Side-chain swaps in a nanobody against a peroxiredoxin

The target was a glutathione-dependent peroxiredoxin from Rhodospirillales.

Target sequence: MRGRGDKVPEVTFRLRCDGQWLEKSSAELFQGRTVVVFAVPGAFSSACSGRHLPGYVALARNIKRMGIDEIFCIAVNDAFVMNAWARDQGVEDEVTLLPDGNGDFTRAMGMLVDKSRLGFGQRSWRYSMVVRDGVIARIFVEDRDGGEDPFAVSDAITLLDHLDEEAAVAAAG

Starting nanobody, numbered sequentially: QVQLVESGGGLVQAEGSLRLSCLVSGDISDKYIIGWYRQAPGKQREFVARIIGESRIRYADSVRGRFTISKDNSKKTLYLQMGSLQPEDTAVYYCRLLSDLPYWGQGTQVTVSS

Modelled complex:
Amino acid sequence: MRGRGDKVPEVTFRLRCDGQWLEKSSAELFQGRTVVVFAVPGAFSSACSGRHLPGYVALARNIKRMGIDEIFCIAVNDAFVMNAWARDQGVEDEVTLLPDGNGDFTRAMGMLVDKSRLGFGQRSWRYSMVVRDGVIARIFVEDRDGGEDPFAVSDAITLLDHLDEEAAVAAAG
Amino acid sequence: QVQLVESGGGLVQAEGSLRLSCLVSGDISDKYIIGWYRQAPGKQREFVARIIGESRIRYADSVRGRFTISKDNSKKTLYLQMGSLQPEDTAVYYCRLLSDLPYWGQGTQVTVSS
């Protein structure tokens, strides 16, 4: 499992924008930037649609004001599903949804989990992280012993609290 | 534009108690993050306690069990109840609010004598 101090996986995401296929590499998304990533078990699922994505959308401005260039949502879903989810959720420029449909990024992170009992196949475990120039600066992983789908530490306000604490200490120092 | 005014600091004997207040010029009942930091002479400012959103509370390890953070949304006031005070708790204590923007108070001095 990748964690603090590790580089993010080098993969290529396939996005669908304005009716065209577009490829974005990890380098294009992460190099020279400070970003927040949160990962969800899947688009349209109840906790993801009801809590996780809405939380990051609601706090996106606050997070970006702390020096975050972009907020990415990763799920093991194809680009068509992710785009439909963005429309369903009314997401504009607050969060960029990254389809990891083949699970390449998620597998390399060590976050791939088997949700076959629910009929979901392979999906992402729930986590969030701050990534600075492609290196994981902080990661919040839901407790693997916390049941089927825990949601306690990867939420937007926990992430914002971390960023604010860093800023508060740094300003004094 | 928000202003934070700390009060309740002073001189107290070791093992004593003190209650700090931070009056906020705006509403604090929302999804804000609000808390206390402190800075001793010649040291870096350090986290003391925070209320995150509606109900999550975090404490620094050095104060857990001795200090209690709370807020009263109707009075727009954040509190820090400090018990079992020790000389190493001597510092200027600052209130910090994160809403749209981060805000600091001017600080209140706490001095713990042995």
């Amino acid at each position: 499992m990748r964690g603090r101090g590790d580089k993010v996986p080098e993969v290529t995401f396939r996005l669908r924008c304005d009716g065209q296929w577009l490829e974005k590499s990890s380098a294009e998304l992460f190099q020279g930037r400070t970003v927040v990533v949160f990962a969800v078990p899947g688009a349209f699922s109840s906790a993801c649609s009801g809590r996780h994505l809405p939380g990051y959308v609601a706090l996106a401005r606050n997070i970006k004001r702390m020096g975050i260039d972009e907020i990415f949502c990763i799920a093991v879903n194809d680009a068509f599903v992710m785009n439909a989810w963005a429309r369903d959720q009314g997401v504009e420029d607050e969060v960029t949804l990254l389809p990891d449909g083949n699970g390449d990024f998620t597998r390399a992170m060590g976050m791939l989990v088997d949700k076959s009992r629910l009929g979901f196949g392979q999906r992402s475990w729930r986590y969030s992280m701050v990534v600075r120039d492609g290196v994981i600066a902080r990661i919040f992983v839901e407790d693997r012993d916390g049941g089927e789908d825990p949601f306690a530490v990867s939420d937007a306000i926990t992430l914002l609290d971390h960023l604010d604490e860093e800023a508060a200490v740094a300003a004094a120092g | 534009q928000v202003q934070l005014v700390e009060s309740g600091g002073g001189l107290v004997q070791a093992e004593g108690s003190l209650r700090l207040s931070c009056l906020v010029s705006g509403d604090i009942s929302d999804k804000y993050i609000i808390g206390w930091y402190r800075q001793a002479p010649g040291k870096q400012r350090e986290f003391v306690a925070r209320i995150i959103g509606e109900s999550r509370i975090r404490y620094a390890d050095s104060v857990r069990g001795r200090f209690t953070i709370s807020k009263d949304n109707s009075k727009k006031t954040l509190y820090l109840q400090m018990g079992s005070l020790q000389p190493e708790d001597t510092a200027v204590y600052y209130c910090r609010l994160l809403s749209d923007l981060p805000y600091w108070g001017q600080g209140t001095q706490v001095t713990v004598s042995s």

Nothing here was measured experimentally; all structures and binding effects were computational predictions.

Mutant I33P+S99T+D100S had greatly diminished predicted binding. In the starting binder, I33 of CDR1 lay against target L160 and D161, while S99 and D100 of CDR3 made backbone hydrogen bonds to target N62 and R65. Proline may have distorted CDR1, but the mutant could not be placed reliably, and no swap could be singled out.

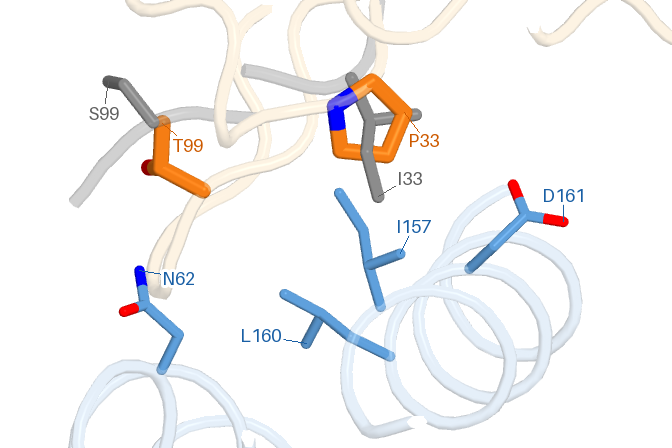
I33P+S99T overlaid on the earlier pose near target N62, I157, L160 and D161, with old side chains gray, new ones orange and target residues blue. Throughout, dashed lines are the polar contacts of just the one model drawn; the discussion ignores those that don't recur across predictions.

For the I33M variant, the predicted verdict was a severely impaired binder. A flexible methionine replaced the branched isoleucine beside target L160 and D161, and no dependable pose emerged. Both side chains are hydrophobic, and the contacts did not explain why this background rejected the swap.

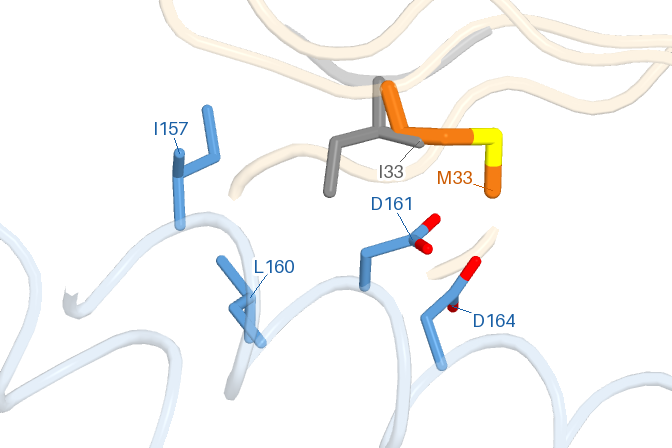
I33M overlaid on the earlier pose near target I157, L160, D161 and D164.

S99T+P102V was predicted to weaken binding greatly. Binder S99 had bonded to target N62 through the backbone, while P102 had no stable contact. Adding a branched residue or removing a rigid proline could have reshaped CDR3, though the uncertain pose left this unresolved.

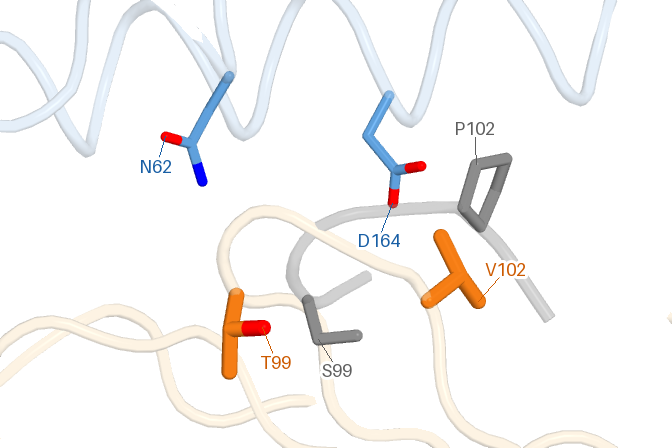
S99T+P102V with target N62 and D164.

The G53W+R96L+D100T variant was compared with the running best, still the starting design, and its predicted binding was judged far worse. Binder G53 had grazed target I157, D100 had a backbone bond to R65, and R96 had paired with D164 while touching A168. Leucine cannot form that salt bridge, a plausible cost, although the bulky tryptophan or the threonine could also have contributed. No credible complex was obtained.

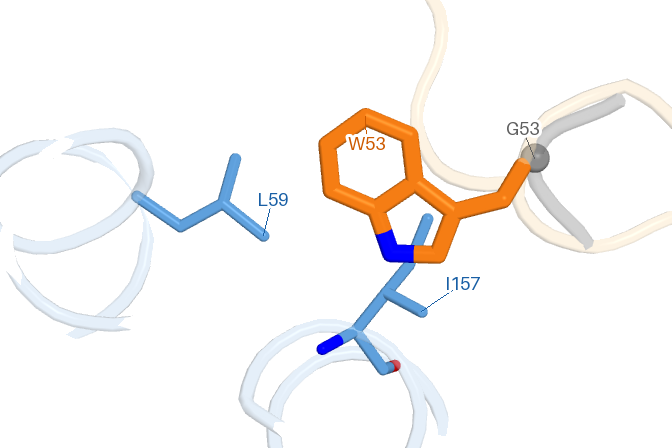
G53W overlaid on the earlier pose near target L59 and I157.

Mutant R56A+D100E+L101N showed sharply diminished predicted binding. Binder R56, in CDR2, had formed a salt bridge with target D155 and a hydrogen bond to T158, neither of which an alanine side chain can supply. The other swaps altered CDR3 beside target R65, which D100 had bonded and L101 had only brushed. With the pose unsettled, their shares could not be separated.

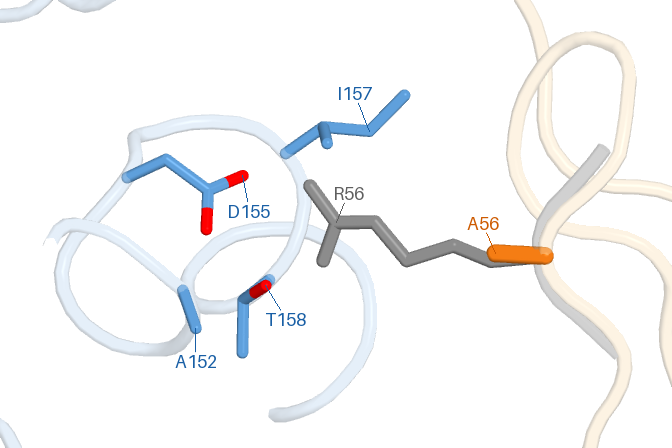
R56A overlaid on the earlier pose near target A152, D155, I157 and T158.

For I52K+L98W, the computed verdict was a badly impaired binder. Binder I52 had rested on target I157 and D161, and L98 on L160 and D164, all along one helix. A charge beside the hydrophobic I157 or a large ring in the leucine's place might have spoiled the fit, but there was no trustworthy pose to inspect.

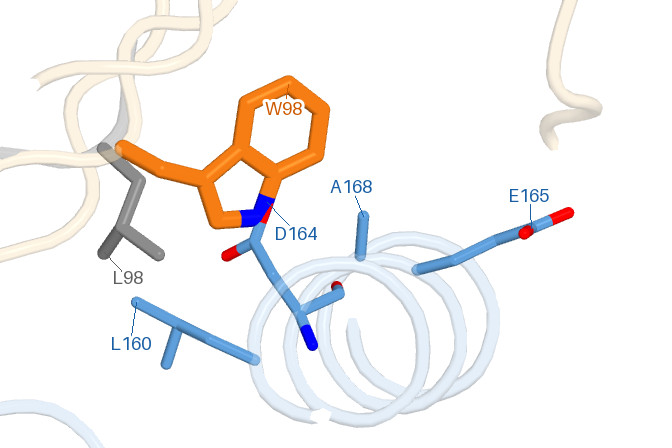
L98W overlaid on the earlier pose near target L160, D164, E165 and A168.

G53I was predicted to weaken binding. Where the binder's glycine had only skimmed target I157, isoleucine pressed against both I157 and L59. Binder Y37 also reached target V169 and R50 gained a salt bridge to E165, while S99 lost its backbone bond to N62. The added contact did not pay off in this background, and the starting design was retained.

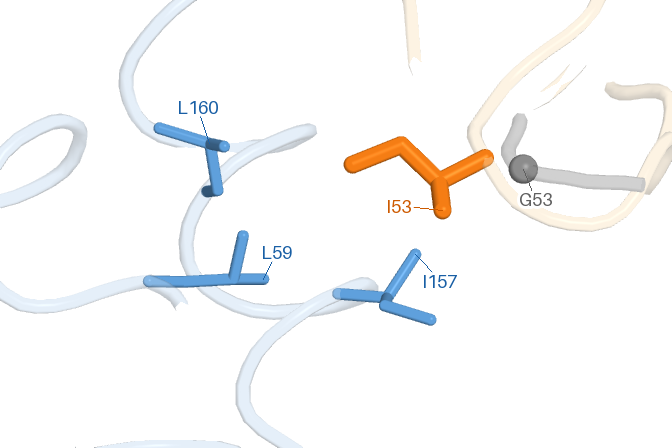
G53I with target L59, I157 and L160.

The K31I variant was assessed against the running best, and its predicted binding was judged better. Neither lysine nor isoleucine at this CDR1 position held a lasting contact with the target. Elsewhere, binder Y37 gained target V169 and binder R45 left A172. The benefit was presumably indirect, perhaps through the shape of the loop. K31I was carried forward.

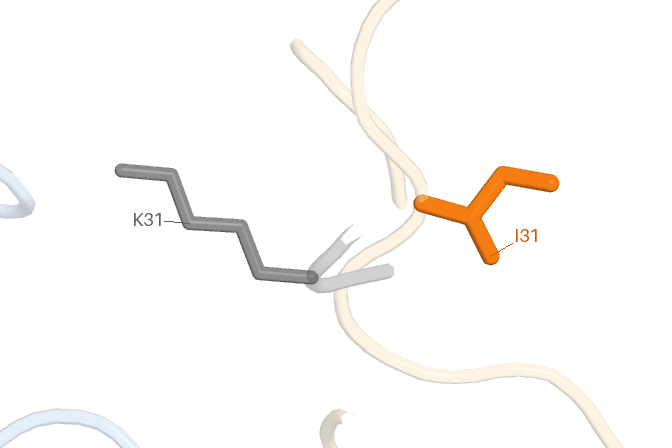
K31I, with the old binder overlaid on the new pose and no target residue near enough to draw.

Mutant Y32S+R50Q had strongly diminished predicted binding. In the running best, binder Y32 covered target L59, N62 and I157, and R50 formed a salt bridge with D161. The swaps removed both a broad aromatic surface and a complementary charge, and either loss might account for the lack of a convincing pose.

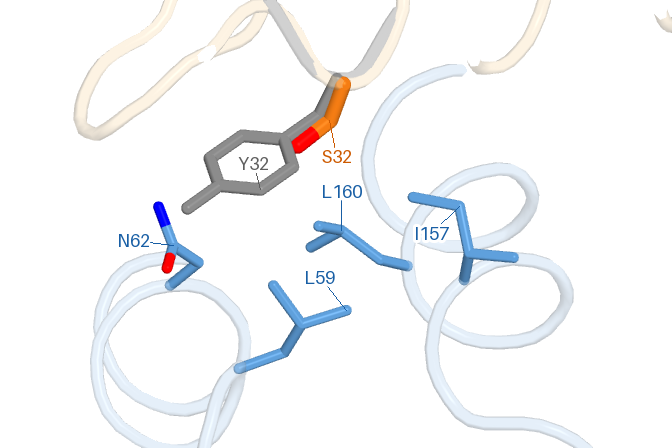
Y32S overlaid on the earlier pose near target L59, N62, I157 and L160.

For G53I, now on the K31I background, the predicted verdict was an impaired binder. The isoleucine met target I157, where glycine had made no consistent contact. Binder R45 regained target A172 and Y37 lost V169. The bond from binder S99 to target N62 was not lost this time, so that loss could not explain both setbacks.

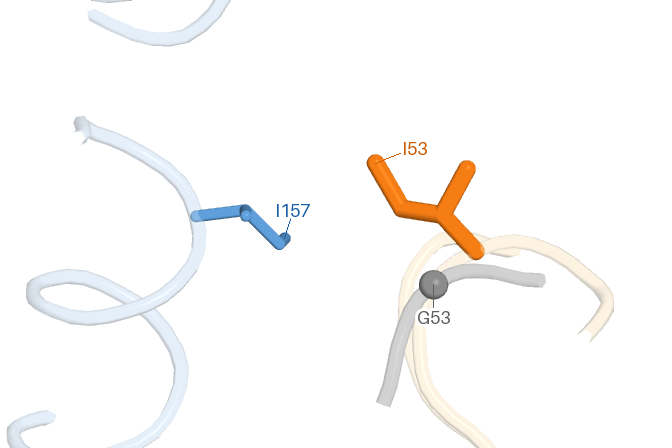
G53I with target I157.

Y32F+I33M was predicted to improve binding. Without the hydroxyl, the ring at binder position 32 kept target L59 and exchanged N62 and I157 for L160, a wholly nonpolar setting suited to phenylalanine. M33 kept the isoleucine's contacts with target L160 and D161, while binder R56 gained I157 and Y37 lost V169. Because I33M alone had fared so poorly in the starting design, its effect appeared to depend on the neighboring residues 31 and 32. Both swaps joined the running best.

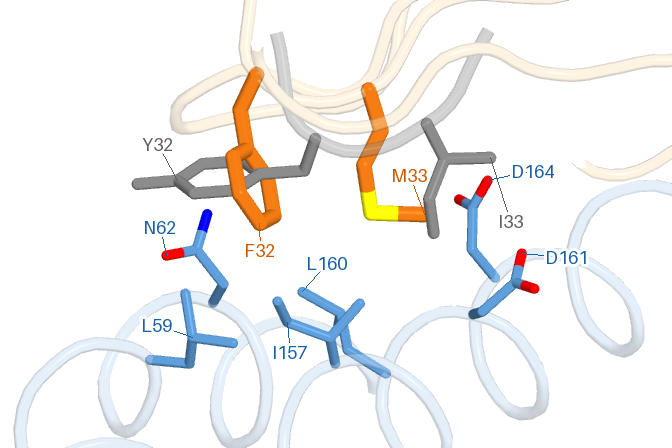
Y32F+I33M with target L59, N62, I157, L160, D161 and D164.

The I52L variant was set against the running best, and its predicted binding was judged far worse. Binder I52 had sat against target I157 and D161, whereas the leucine mutant found no reliable placement. The two residues are equal in size and differ in where they branch, so shape probably mattered more than hydrophobicity.

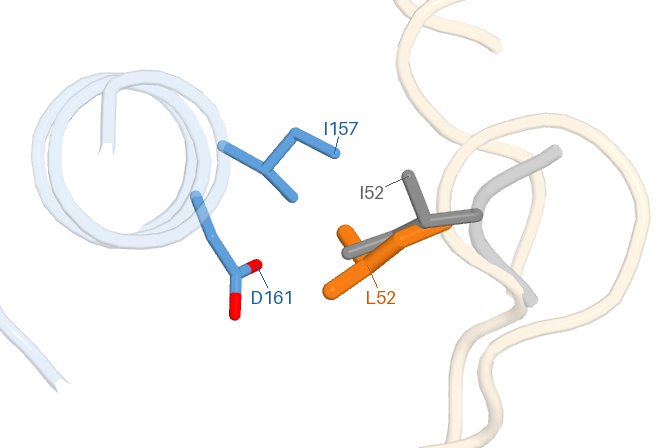
I52L overlaid on the earlier pose near target I157 and D161.

Mutant R56Y showed greatly diminished predicted binding. The tyrosine stayed against target I157 and hydrogen-bonded to D161, but gave up the arginine's salt bridge to D155 and its bond to T158. Binder M33, L98 and S99 also lost contacts with target D161, L160 and N62, respectively. Together with the earlier mutant containing R56A, this suggested that the charge pair helped seat the whole interface.

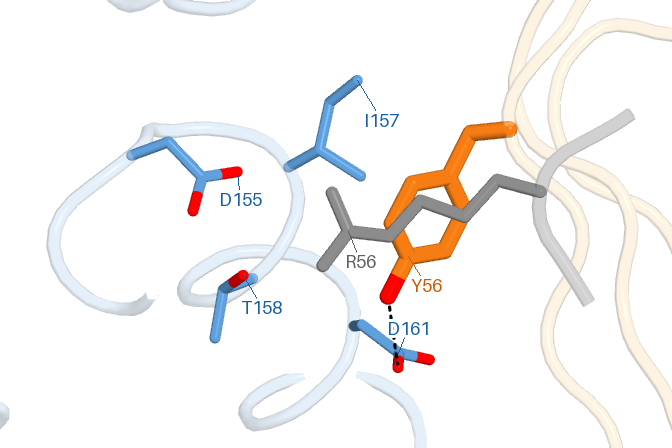
R56Y with target D155, I157, T158 and D161.

For R50S, the computed verdict was a severely impaired binder. Binder R50, in CDR2, had bridged target D161 and D164 and hydrogen-bonded to the backbone of D161. Serine is too short and lacks the charge to do the same, and the pose became uncertain. As with the mutant containing R50Q, this acidic helix face seemed to need the arginine.

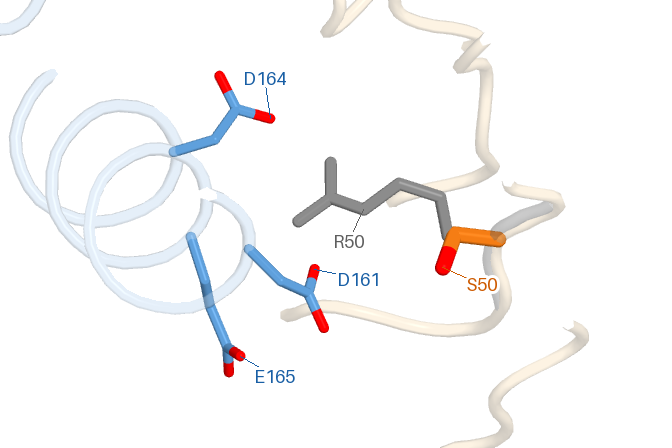
R50S overlaid on the earlier pose near target D161, D164 and E165.

F32W+I52T was predicted to improve binding. The binder's tryptophan kept target L59 and L160 and added a hydrogen bond to N62, which phenylalanine could not offer. T52 held target I157 but released D161, against which binder R50 now lay, and Y37 regained V169. Unlike leucine or lysine, threonine branches at the same carbon as isoleucine, which may explain why it was accommodated. Neither swap was tested alone, and both were carried forward.

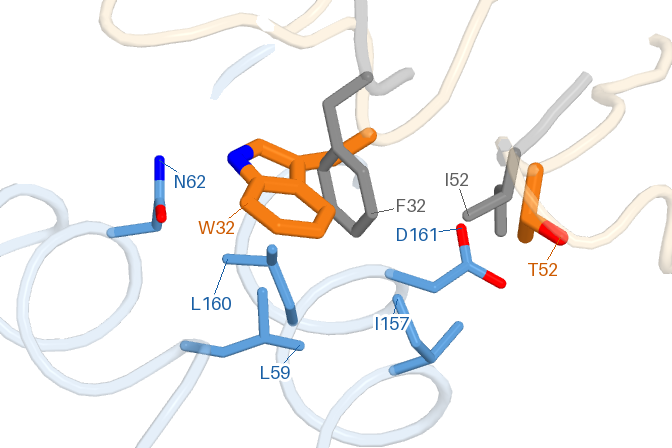
F32W+I52T with target L59, N62, I157, L160 and D161.

The W32Y+G53I+E54D variant was compared with the running best, and its predicted binding was judged better. Binder Y32 kept target L59, N62 and L160, though without the hydrogen bond. I53 only grazed target I157, while D54 settled against it more fully than E54 had, despite lying near the like charge of target D155. These contacts did not clearly explain the gain. G53I had been unfavorable twice on its own, so its new neighbors, including the smaller T52, may have accommodated it. All three swaps were kept.

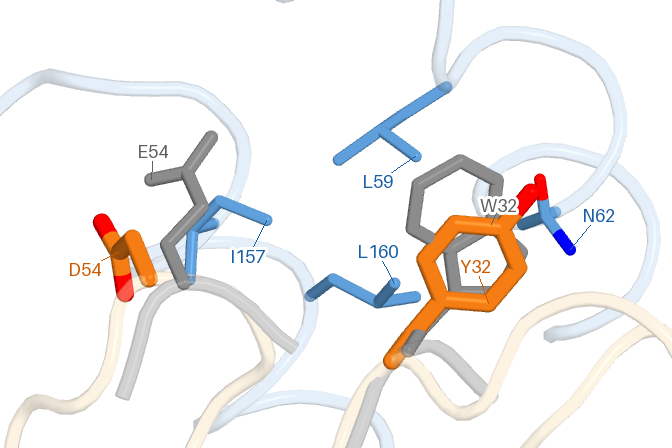
W32Y+E54D with target L59, N62, I157 and L160.

That mutant was the best overall, with a confidently modelled interface and far better predicted binding than the start. It carried K31I+I33M+I52T+G53I+E54D, position 32 having returned to tyrosine.

Final sequence: QVQLVESGGGLVQAEGSLRLSCLVSGDISDIYMIGWYRQAPGKQREFVARITIDSRIRYADSVRGRFTISKDNSKKTLYLQMGSLQPEDTAVYYCRLLSDLPYWGQGTQVTVSS

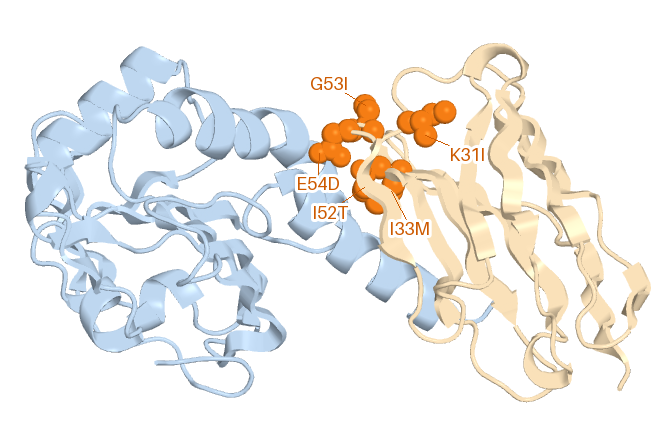
The final complex, with the target pale blue, the binder pale orange and side chains differing from the start as orange spheres.

For this target, the predictions favored positive charges along its acidic surface: binder R56 at target D155 and T158, R50 at D161, R58 at D161 and E165, and R96 at D164. Every mutant replacing R50, R56 or R96 fared far worse, although R96 was never changed alone and R58 was untested.

Beside these charges, the predictions favored an aromatic ring at binder position 32 over target L59 and L160, hydrophobic side chains at 33 and 98 against L160, and a beta-branched residue at 52 against I157. Binder S99 and D100 supplied backbone bonds to target N62 and R65, and framework residues Y37 and W104 covered A168. The changes to avoid were neutralizing the arginines, putting leucine at 52 and, less certainly, stripping the ring from 32 or altering CDR3. Methionine at 33 and isoleucine at 53 appeared in favored designs only alongside changes to their neighbors.